Client: The site on my target, a helix-turn-helix protein from Taibaiella chishuiensis, mixes leucines with lysines and acidic side chains. How can an antibody Fv cover the greasy surface while accommodating both kinds of charge?

The target is: MDITYIREKIKLLRRTKGITQKEMGSRLYMDERSYAKIERGEKKSIDILLLTSIADKLNVDLETLLGKENTAAATQAANTTTTTTGNTDIHSLIEAHQALREEIQQLKDEIKTMISSHQEALRILRHSE

The starting design is: VH: EVQLQQSGAELVKAGASVKLSCPASGLKLFFYRSHWVKQRPEQGLEWIGRISFNFGLRKFDPKFQGKATITADTSSNTAYLQLSSLTSEDTAVYYCARVRGSELDYWGQGTTLTVSS VL: DIQMTQSSSSFSVSLGDRVTITCKATEDILGHIAWYQQKPGSAPRLLISGAKKRETGVPSRFSGSGSGKDYTLSITSLQTEDVATYYCQQTLSRHLTFGGGTKLEIK

Computed backbone of the complex, before any changes:
């Protein structure tokens, strides 16, 4: 996996979208210095869950950060390790992480709707006093 | 080898719902994303949304939220598009397409939906 | 969301012509663009991915170019089978968007 390609892609995407390293750090719940180390290559590796989070905050698929060569390599590795009782390949882990994040976002949206409905009901009741 | 064999043409009354199917062969949809694309007569292509088969993660163009539902059945290797509260604006050809990455490399032949009043 | 504009909805062309179809994005898409060919009654066919990569089986007379917001599809020495509608699509954002299409018509 070409980590240099991934770091340069993240930097390019962030800058193109007008997002500062400080803002990107904020979106990822990390300070600016910790985020900057990721882009500068001071971390020897980037875990897959962090890459998925970065892709999400940039509104791109993880495959866009990996590039076609790295995605093809990951796909080939996944195909050779698939079992009948489970799937521990990199594609399965990426999909599981993305599924959990989207389910959490859906629940957050449902909660916001419920809060808004209750606030409106309270406004109506207070107005009728 | 890879085939997306979409269900046949549908004639449906306005106000009803329809469910279009896209069974695939030569490719397991479990590891890929399926997309749906709408094309009205003599019009361009409109992306409706997508589903990943692993956990049913979906994304839609906002103008199809509430109109379209995308589901998948891993055991039959089939993606589905359901359209509700049909109007004449829903008369179109509906394509399913597969993605490994970000490009739509495989397309079904399309299903023609006609909505009558 | 990223909008894609193909400035010409149609071209009148002759066999053997060089044809250039343009596509403009509302923001820099970093070469994440695909080009599709669609003939009447058929599904679209992917021609070019990543702005420049010709897909397997696509004749060498098709080429893609561009960067930033501005991209082109070129067809050299137009053949009868190239008469079709061509769509661009940005593939950077997870919310995919297509251009409006450019139809080639024989004079």
């Amino acid at each position: 996996m070409d980590i240099t390609y991934i770091r340069e892609k993240i930097k390019l995407l962030r800058r193109t979208k007008g997002i500062t390293q400080k803002e990107m750090g904020s979106r990822l719940y990390m300070d600016e210095r910790s985020y900057a180390k990721i882009e500068r290559g001071e971390k020897k590796s980037i875990d897959i869950l962090l890459l998925t989070s970065i892709a999400d905050k940039l509104n791109v698929d993880l495959e866009t950060l990996l590039g076609k060569e790295n995605t093809a390599a990951a796909t080939q590795a996944a195909n050779t390790t698939t079992t009948t009782t489970g799937n521990t390949d990199i594609h399965s882990l990426i999909e599981a992480h993305q599924a959990l994040r989207e389910e959490i976002q859906q629940l957050k949206d449902e909660i916001k709707t419920m809060i808004s409905s209750h606030q409106e009901a309270l406004r109506i009741l207070r107005h009728s006093e | 080898e890879v085939q997306l064999q979409q269900s046949g043409a549908e004639l449906v009354k306005a106000g009803a719902s329809v469910k279009l199917s896209c069974p695939a062969s030569g490719l397991k949809l479990f590891f890929y994303r399926s997309h749906w694309v709408k094309q009205r007569p003599e019009q361009g292509l409109e992306w409706i949304g997508r589903i990943s088969f692993n956990f049913g993660l979906r994304k839609f163009d906002p103008k199809f939220q509430g109109k379209a539902t995308i589901t998948a059945d891993t055991s039959s290797n089939t993606a589905y598009l359901q359209l509700s509260s049909l109007t004449s604006e829903d008369t179109a050809v509906y394509y399913c397409a597969r993605v490994r990455g970000s490009e739509l490399d495989y397309w079904g032949q399309g299903t023609t939906l006609t909505v009558s009043s | 969301d990223i909008q894609m504009t193909q400035s010409s909805s149609s071209f009148s062309v002759s066999l053997g012509d060089r044809v250039t179809i343009t596509c403009k994005a509302t923001e820099d898409i970093l070469g994440h663009i695909a080009w599709y060919q669609q003939k009447p009654g058929s599904a679209p066919r992917l021609l070019i991915s990543g702005a420049k990569k010709r897909e397997t089986g696509v004749p060498s007379r098709f080429s893609g170019s561009g960067s930033g917001k501005d991209y082109t599809l070129s067809i050299t020495s137009l053949q009868t089978e190239d008469v079709a509608t061509y769509y661009c699509q940005q593939t950077l954002s997870r919310h995919l968007t297509f251009g409006g299409g450019t139809k080639l018509e024989i004079k």

Consultant: The structures and binding effects here are model predictions, and experiments might show something different. Numbering runs sequentially along each chain; binder residues carry VH or VL, and the rest are the target's.

Initially, VL Leu30 and VL Leu92 cover Leu12, Leu13 and Val60, while binder arginines pair with Asp56, Asp61, Glu63 and Glu95.

Client: Is an improvement predicted from combining VH phenylalanine 31 to tyrosine, VH arginine 33 to tyrosine, VH serine 52 to phenylalanine and VL arginine 94 to valine?

Consultant: No, a large step backward, with no reliable binding arrangement. The mutant removes the salt bridges from VH Arg33 to Glu63 and Glu95 and from VL Arg94 to Asp56, but four simultaneous edits leave the cause open.

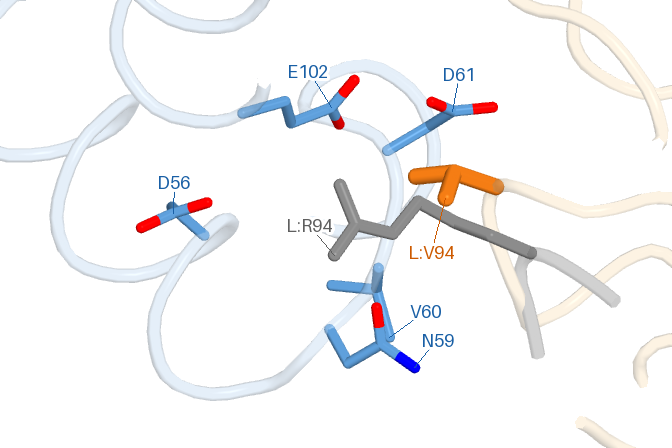
VL arginine 94 to valine near Asp56, Asn59 and Asp61, with the old side chain gray, the new one orange and target residues blue. Each close-up shows one of several predicted models, with close polar atoms joined by dashes; a bond that most other predictions lack is treated as absent in the text.

Client: Weaker or stronger in the model: VH serine 52 to phenylalanine alone?

Consultant: Much weaker. This CDR-H2 serine hydrogen-bonds to Glu95, and the mutant cannot be placed with confidence. A rigid, nonpolar ring probably suits these acidic surroundings poorly.

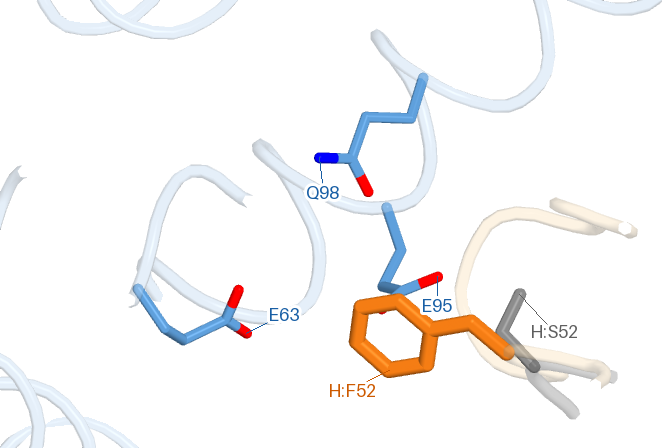
VH serine 52 to phenylalanine, overlaid on the earlier pose near Glu63, Glu95 and Gln98.

Client: Is affinity lost or gained with VH arginine 33 to tyrosine, VH arginine 50 to lysine, VL serine 93 to aspartate and VL histidine 95 to glutamine?

Consultant: A gain is predicted, making this the current lead. In CDR-L3, VL Asp93 replaces a hydrogen bond to Asn59 with a salt bridge to Lys17, while VL 95 has no lasting contact either way. VH Tyr33 trades the arginine's salt bridges for a hydrogen bond to Gln98, and VH Lys50 keeps the pairing with Asp61. The new charge pair may help, though no edit is isolated.

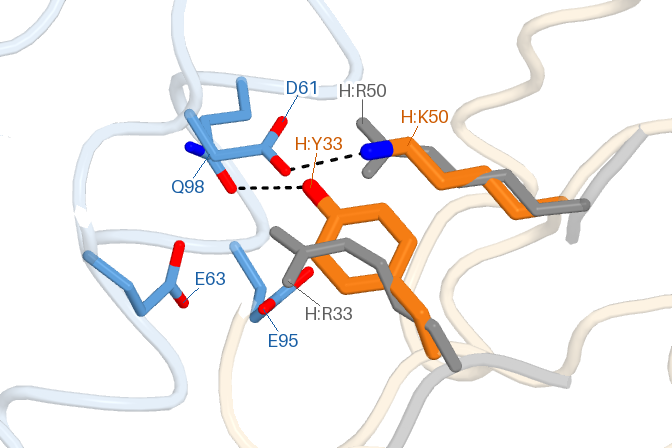
VH arginine 33 to tyrosine and VH arginine 50 to lysine, with Asp61, Glu63, Glu95 and Gln98.

Client: Does VH phenylalanine 31 to leucine make it bind better?

Consultant: No, predicted binding stays about the same, so phenylalanine remains. Its ring, in CDR-H1, rests against Ala78, whereas leucine makes no persistent contact. That contact seems to contribute little.

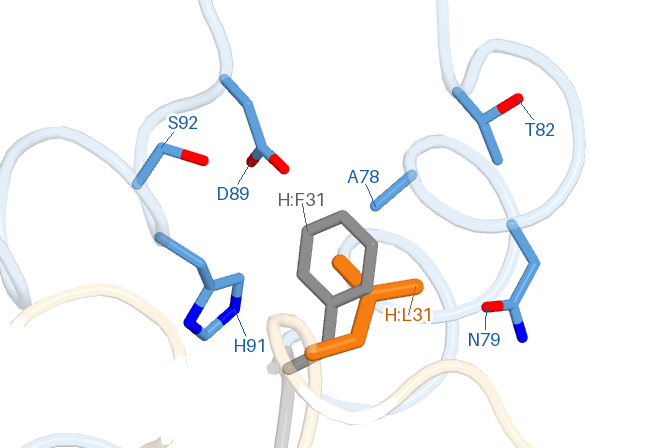
VH phenylalanine 31 to leucine near Ala78 and Asn79.

Client: What would you expect VL arginine 94 to threonine to do to binding?

Consultant: Probably strengthen it, and this becomes the current lead. The binder shifts, and this CDR-L3 position gives up its Asp56 salt bridge, keeps its backbone hydrogen bond with Asn59 and gains a hydrogen bond to Asp61. A short hydroxyl side chain may fit this target loop better than a long, flexible arginine.

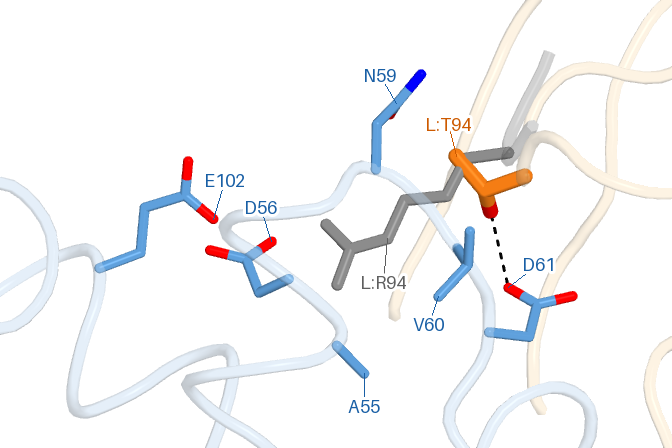
VL arginine 94 to threonine beside Asp56, Asn59, Val60 and Asp61.

Client: How does VH phenylalanine 55 to isoleucine, with VL leucine 30 to glutamate, change affinity?

Consultant: It sharply lowers predicted affinity, leaving no dependable pose. VH Phe55 has no stable contact in the current lead, but VL Leu30, in CDR-L1, lies against Leu12, Leu13 and Thr16. Putting a charge on that largely nonpolar patch is the likelier problem.

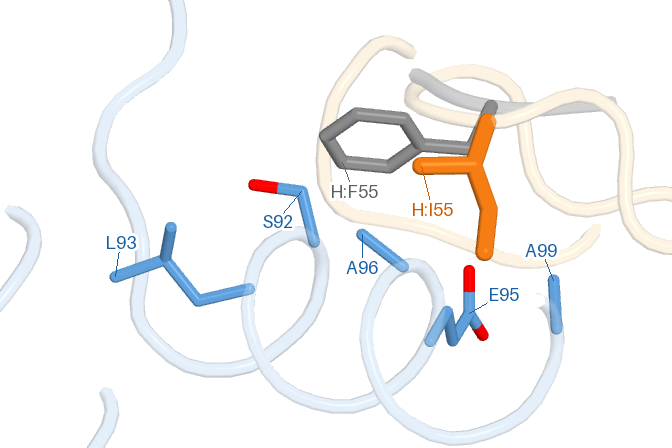
VH phenylalanine 55 to isoleucine, overlaid on the earlier pose near Glu95, Ala96 and Ala99.

Client: Is VL histidine 32 to asparagine predicted to improve on the current lead?

Consultant: No, it is a step backward. The CDR-L1 histidine hydrogen-bonds to Lys9; with asparagine, that bond disappears and the binder moves. Asparagine can accept hydrogen bonds too, but may lack the reach here.

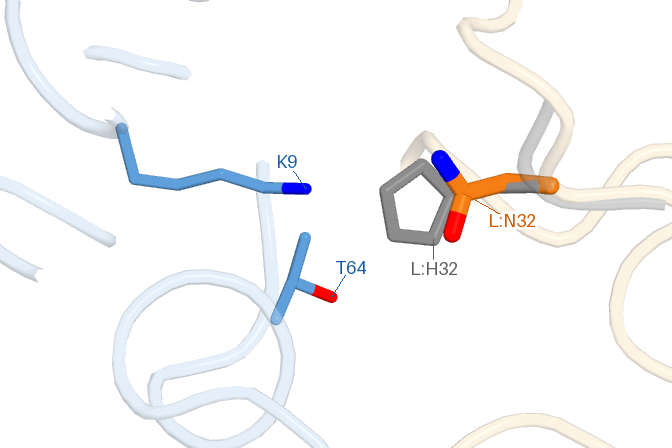
VL histidine 32 to asparagine, with Lys9 and Thr64.

Client: Weaker or stronger: VH glycine 101 to asparagine plus VL threonine 94 to tyrosine?

Consultant: Far weaker, by prediction. VH Asn101, in CDR-H3, only grazes Glu63 and Lys68, where glycine has no regular contact. VL Tyr94 holds on to Asn59 but loses the Asp61 hydrogen bond. The altered pose also breaks a hydrogen bond that VL Gln95 makes to Asn59 in the current lead. The ring may disturb this network, though either edit could be responsible.

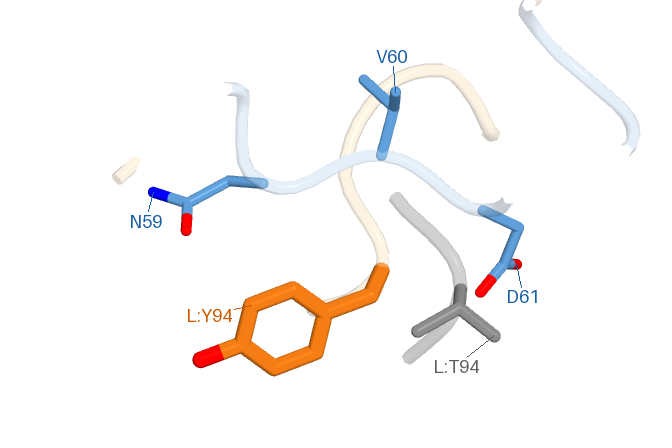
VL threonine 94 to tyrosine beside Asn59, Val60 and Asp61.

Client: Is affinity lost or gained with VH phenylalanine 31 to tyrosine, VH tyrosine 33 to phenylalanine, VL aspartate 28 to lysine and VL leucine 92 to phenylalanine?

Consultant: A large loss is predicted, with no trustworthy complex. The original VH residues only brush the target, whereas VL Asp28 sits against Thr16 and VL Leu92 against Leu13 and Val60. Disrupted VL packing is a plausible but unproven cause.

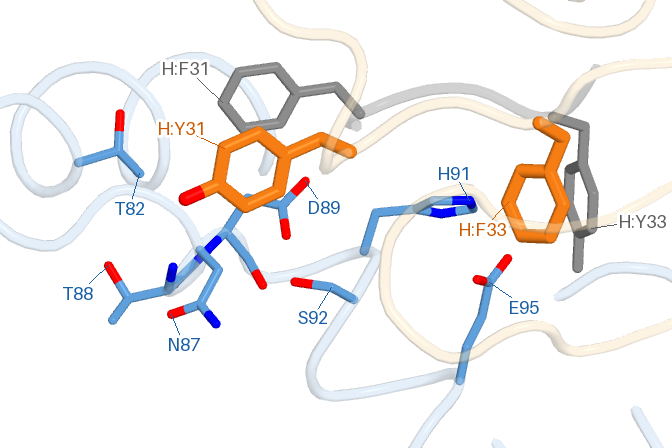
VH phenylalanine 31 to tyrosine and VH tyrosine 33 to phenylalanine, overlaid on the earlier pose near Asp89, His91 and Glu95.

Client: Does VL serine 49 to aspartate improve binding?

Consultant: No, modelled binding is about the same, and serine stays. This framework position swaps a hydrogen bond to Lys68 for a salt bridge as the pose adjusts. The cost of stripping water from the charges may cancel their attraction.

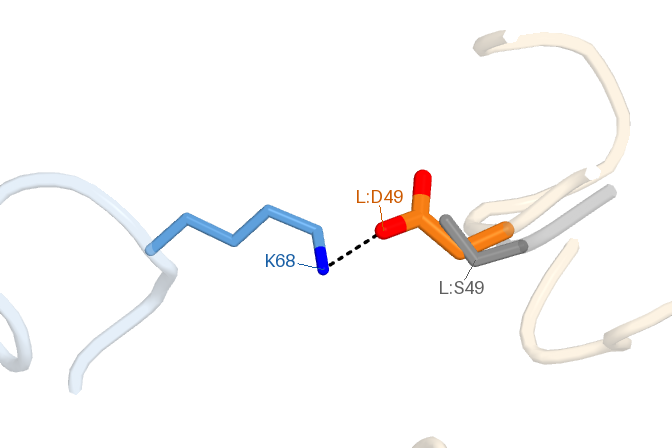
VL serine 49 to aspartate beside Lys68.

Client: What would you expect from VH phenylalanine 31 to leucine, VH lysine 50 to arginine, VL histidine 32 to asparagine and VL serine 49 to glutamine?

Consultant: I would expect much weaker binding, and no convincing pose emerges. The edits affect the partners of Asp61, Lys9 and Lys68 at once. VL Asn32 is unfavorable alone and probably contributes, but the further decline cannot be assigned.

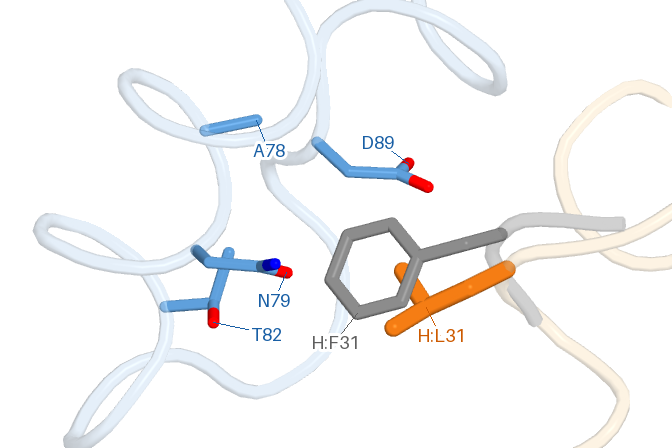
VH phenylalanine 31 to leucine, overlaid on the earlier pose near Ala78, Asn79 and Thr82.

Client: How does VH phenylalanine 31 to tyrosine, with VL aspartate 93 to phenylalanine, change affinity?

Consultant: Computed affinity falls steeply. VH Tyr31 settles more closely against Ala78, but VL Phe93 merely leans on Lys17, without the salt bridge. The binder moves, parting VL Leu30 from Thr16 and costing Asn59 its packing with VL Thr94 and its hydrogen bond with VL Gln95. The aspartate may help hold these loops in place.

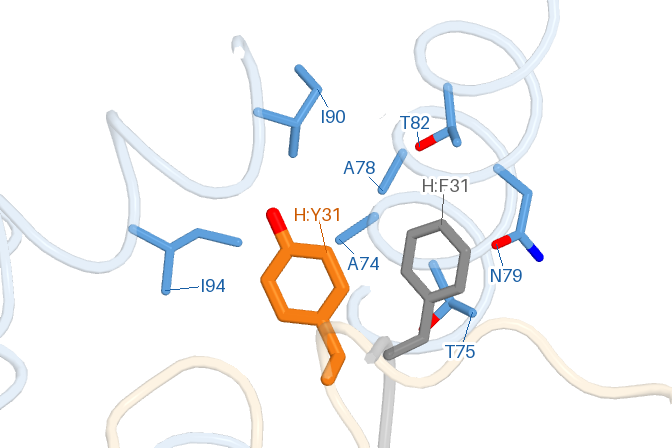
VH phenylalanine 31 to tyrosine near Thr75, Ala78 and Asn79.

Client: Is VH phenylalanine 55 to serine, with VL threonine 94 to serine, a predicted improvement?

Consultant: No, roughly equal, so neither is kept. VH 55 has no lasting contact before or after. Despite a shifted pose, VL Ser94 preserves the bonds to Asn59 and Asp61 and also touches Val60, supporting the idea that a small hydroxyl side chain suits this spot.

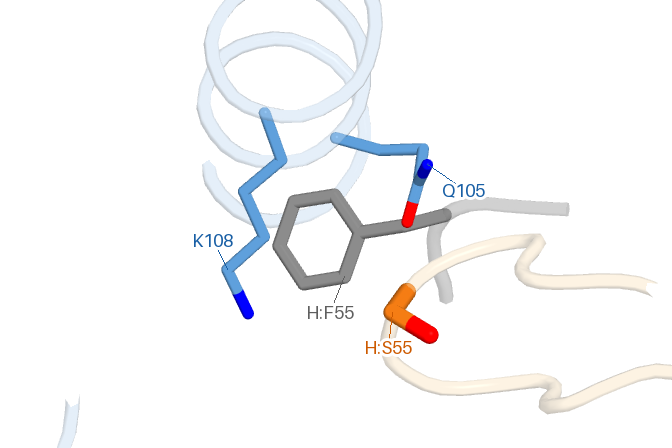
VH phenylalanine 55 to serine near Gln105 and Lys108, with the old binder overlaid on the new pose.

Client: Weaker or stronger: VH tyrosine 33 to methionine?

Consultant: Neither, in the prediction, and tyrosine stays. In the current lead this CDR-H1 residue only skims Asp61, and methionine finds no firm partner in the shifted complex. There is apparently little to lose.

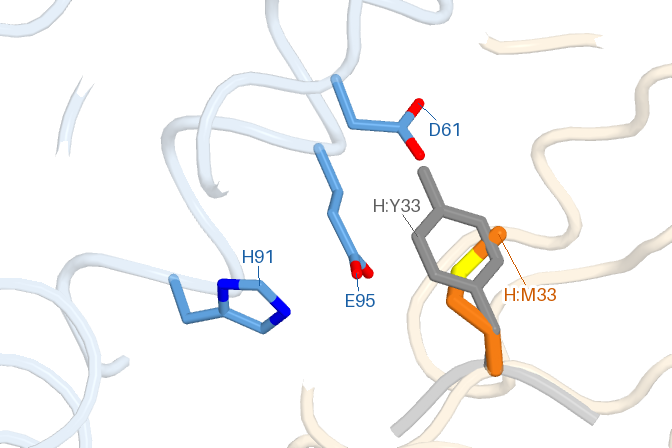
VH tyrosine 33 to methionine, with Asp61, His91 and Glu95.

Client: Does VL leucine 30 to alanine lose or gain affinity?

Consultant: It loses predicted affinity. Leucine spans Leu12, Leu13 and Thr16, while alanine scarcely reaches Thr16. The binder resettles, bringing VH Phe31 against Thr75 and VL Leu92 against Lys17, but that apparently cannot replace the lost hydrophobic cover.

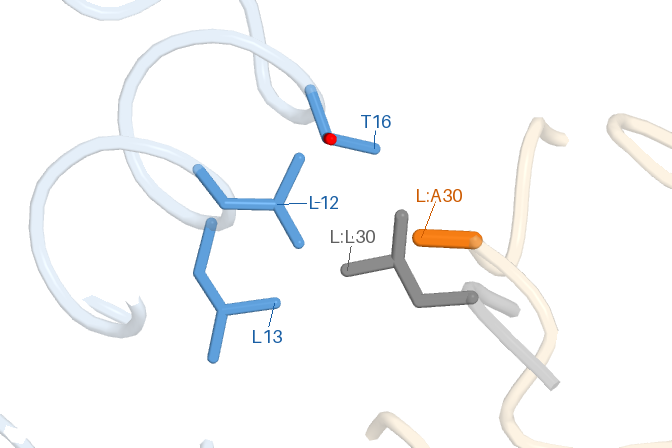
VL leucine 30 to alanine beside Leu12, Leu13 and Thr16.

Client: Does VL leucine 30 to valine, with VL leucine 92 to arginine, improve binding?

Consultant: No, predicted binding is far worse, with no credible placement. Both leucines meet the patch around Leu13. Valine shortens one and arginine makes the other charged, so either could spoil the packing.

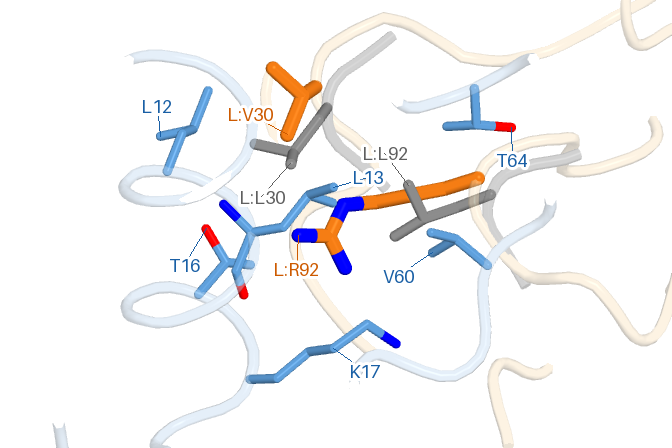
VL leucine 92 to arginine and VL leucine 30 to valine, overlaid on the earlier pose near Leu12, Leu13, Lys17 and Val60.

Client: What would you expect VH serine 52 to lysine, with VH serine 102 to asparagine, to do to binding?

Consultant: Probably strengthen it, so both edits join the current lead. Neither serine has a stable contact beforehand. In the new pose, VH Lys52 forms a salt bridge with Glu63, VH Asn102 in CDR-H3 lightly touches Asp61 and Thr64, and VH Phe55 meets Ala99. Unlike phenylalanine at VH 52, lysine offers flexibility and a complementary charge, which may explain the gain, though the edits are not separated.

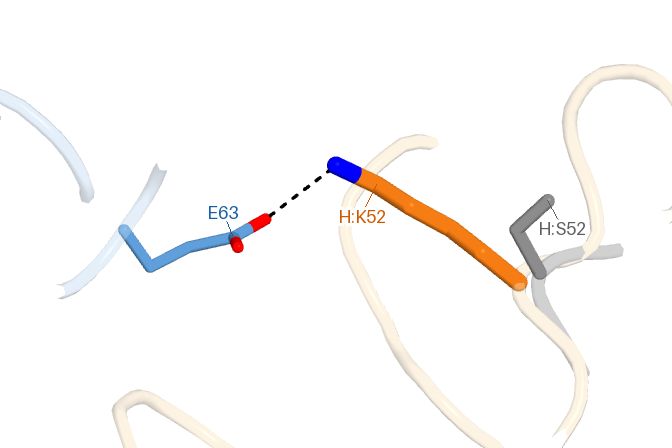
VH serine 52 to lysine beside Glu63, with the old binder overlaid on the new pose.

Client: Which design is best overall?

Consultant: That last mutant: VH: EVQLQQSGAELVKAGASVKLSCPASGLKLFFYYSHWVKQRPEQGLEWIGKIKFNFGLRKFDPKFQGKATITADTSSNTAYLQLSSLTSEDTAVYYCARVRGNELDYWGQGTTLTVSS VL: DIQMTQSSSSFSVSLGDRVTITCKATEDILGHIAWYQQKPGSAPRLLISGAKKRETGVPSRFSGSGSGKDYTLSITSLQTEDVATYYCQQTLDTQLTFGGGTKLEIK

It carries VH Tyr33, Lys50, Lys52 and Asn102, and VL Asp93, Thr94 and Gln95. It is predicted to bind far better than the starting design, with moderate confidence in its interface.

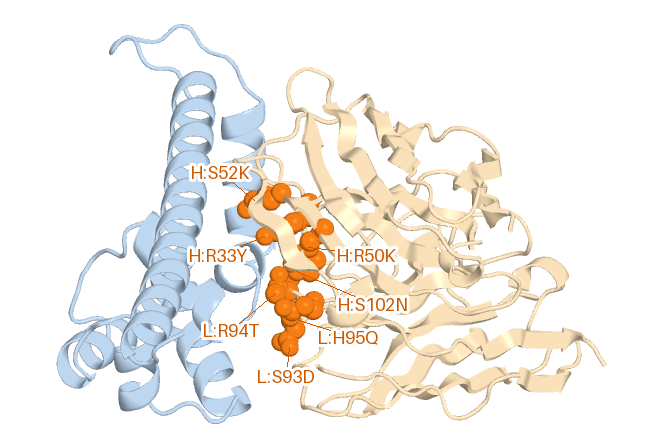
The final complex, with the target pale blue, the binder pale orange and side chains that differ from the start as orange spheres.

Client: So what does this target want from a binder?

Consultant: The predictions favor leucines at VL 30 and VL 92 over Leu12, Leu13 and Val60, with the more direct evidence for VL 30. Around them, they favor VL His32 for Lys9, an acidic VL 93 for Lys17, and a small hydroxyl residue at VL 94 for Asn59 and Asp61. Lysines at VH 50 and VH 52 complement Asp61 and Glu63, although support for these and for VL Asp93 comes from combined edits.

VH 31, VH 33, VH 55 and VL 49 tolerate some substitutions without benefit. The predictions argue against shrinking VL Leu30, losing the Lys9 hydrogen bond or placing phenylalanine at VH 52. Less directly, they discourage charges on the leucine patch and aromatic rings at VL 92 through 94.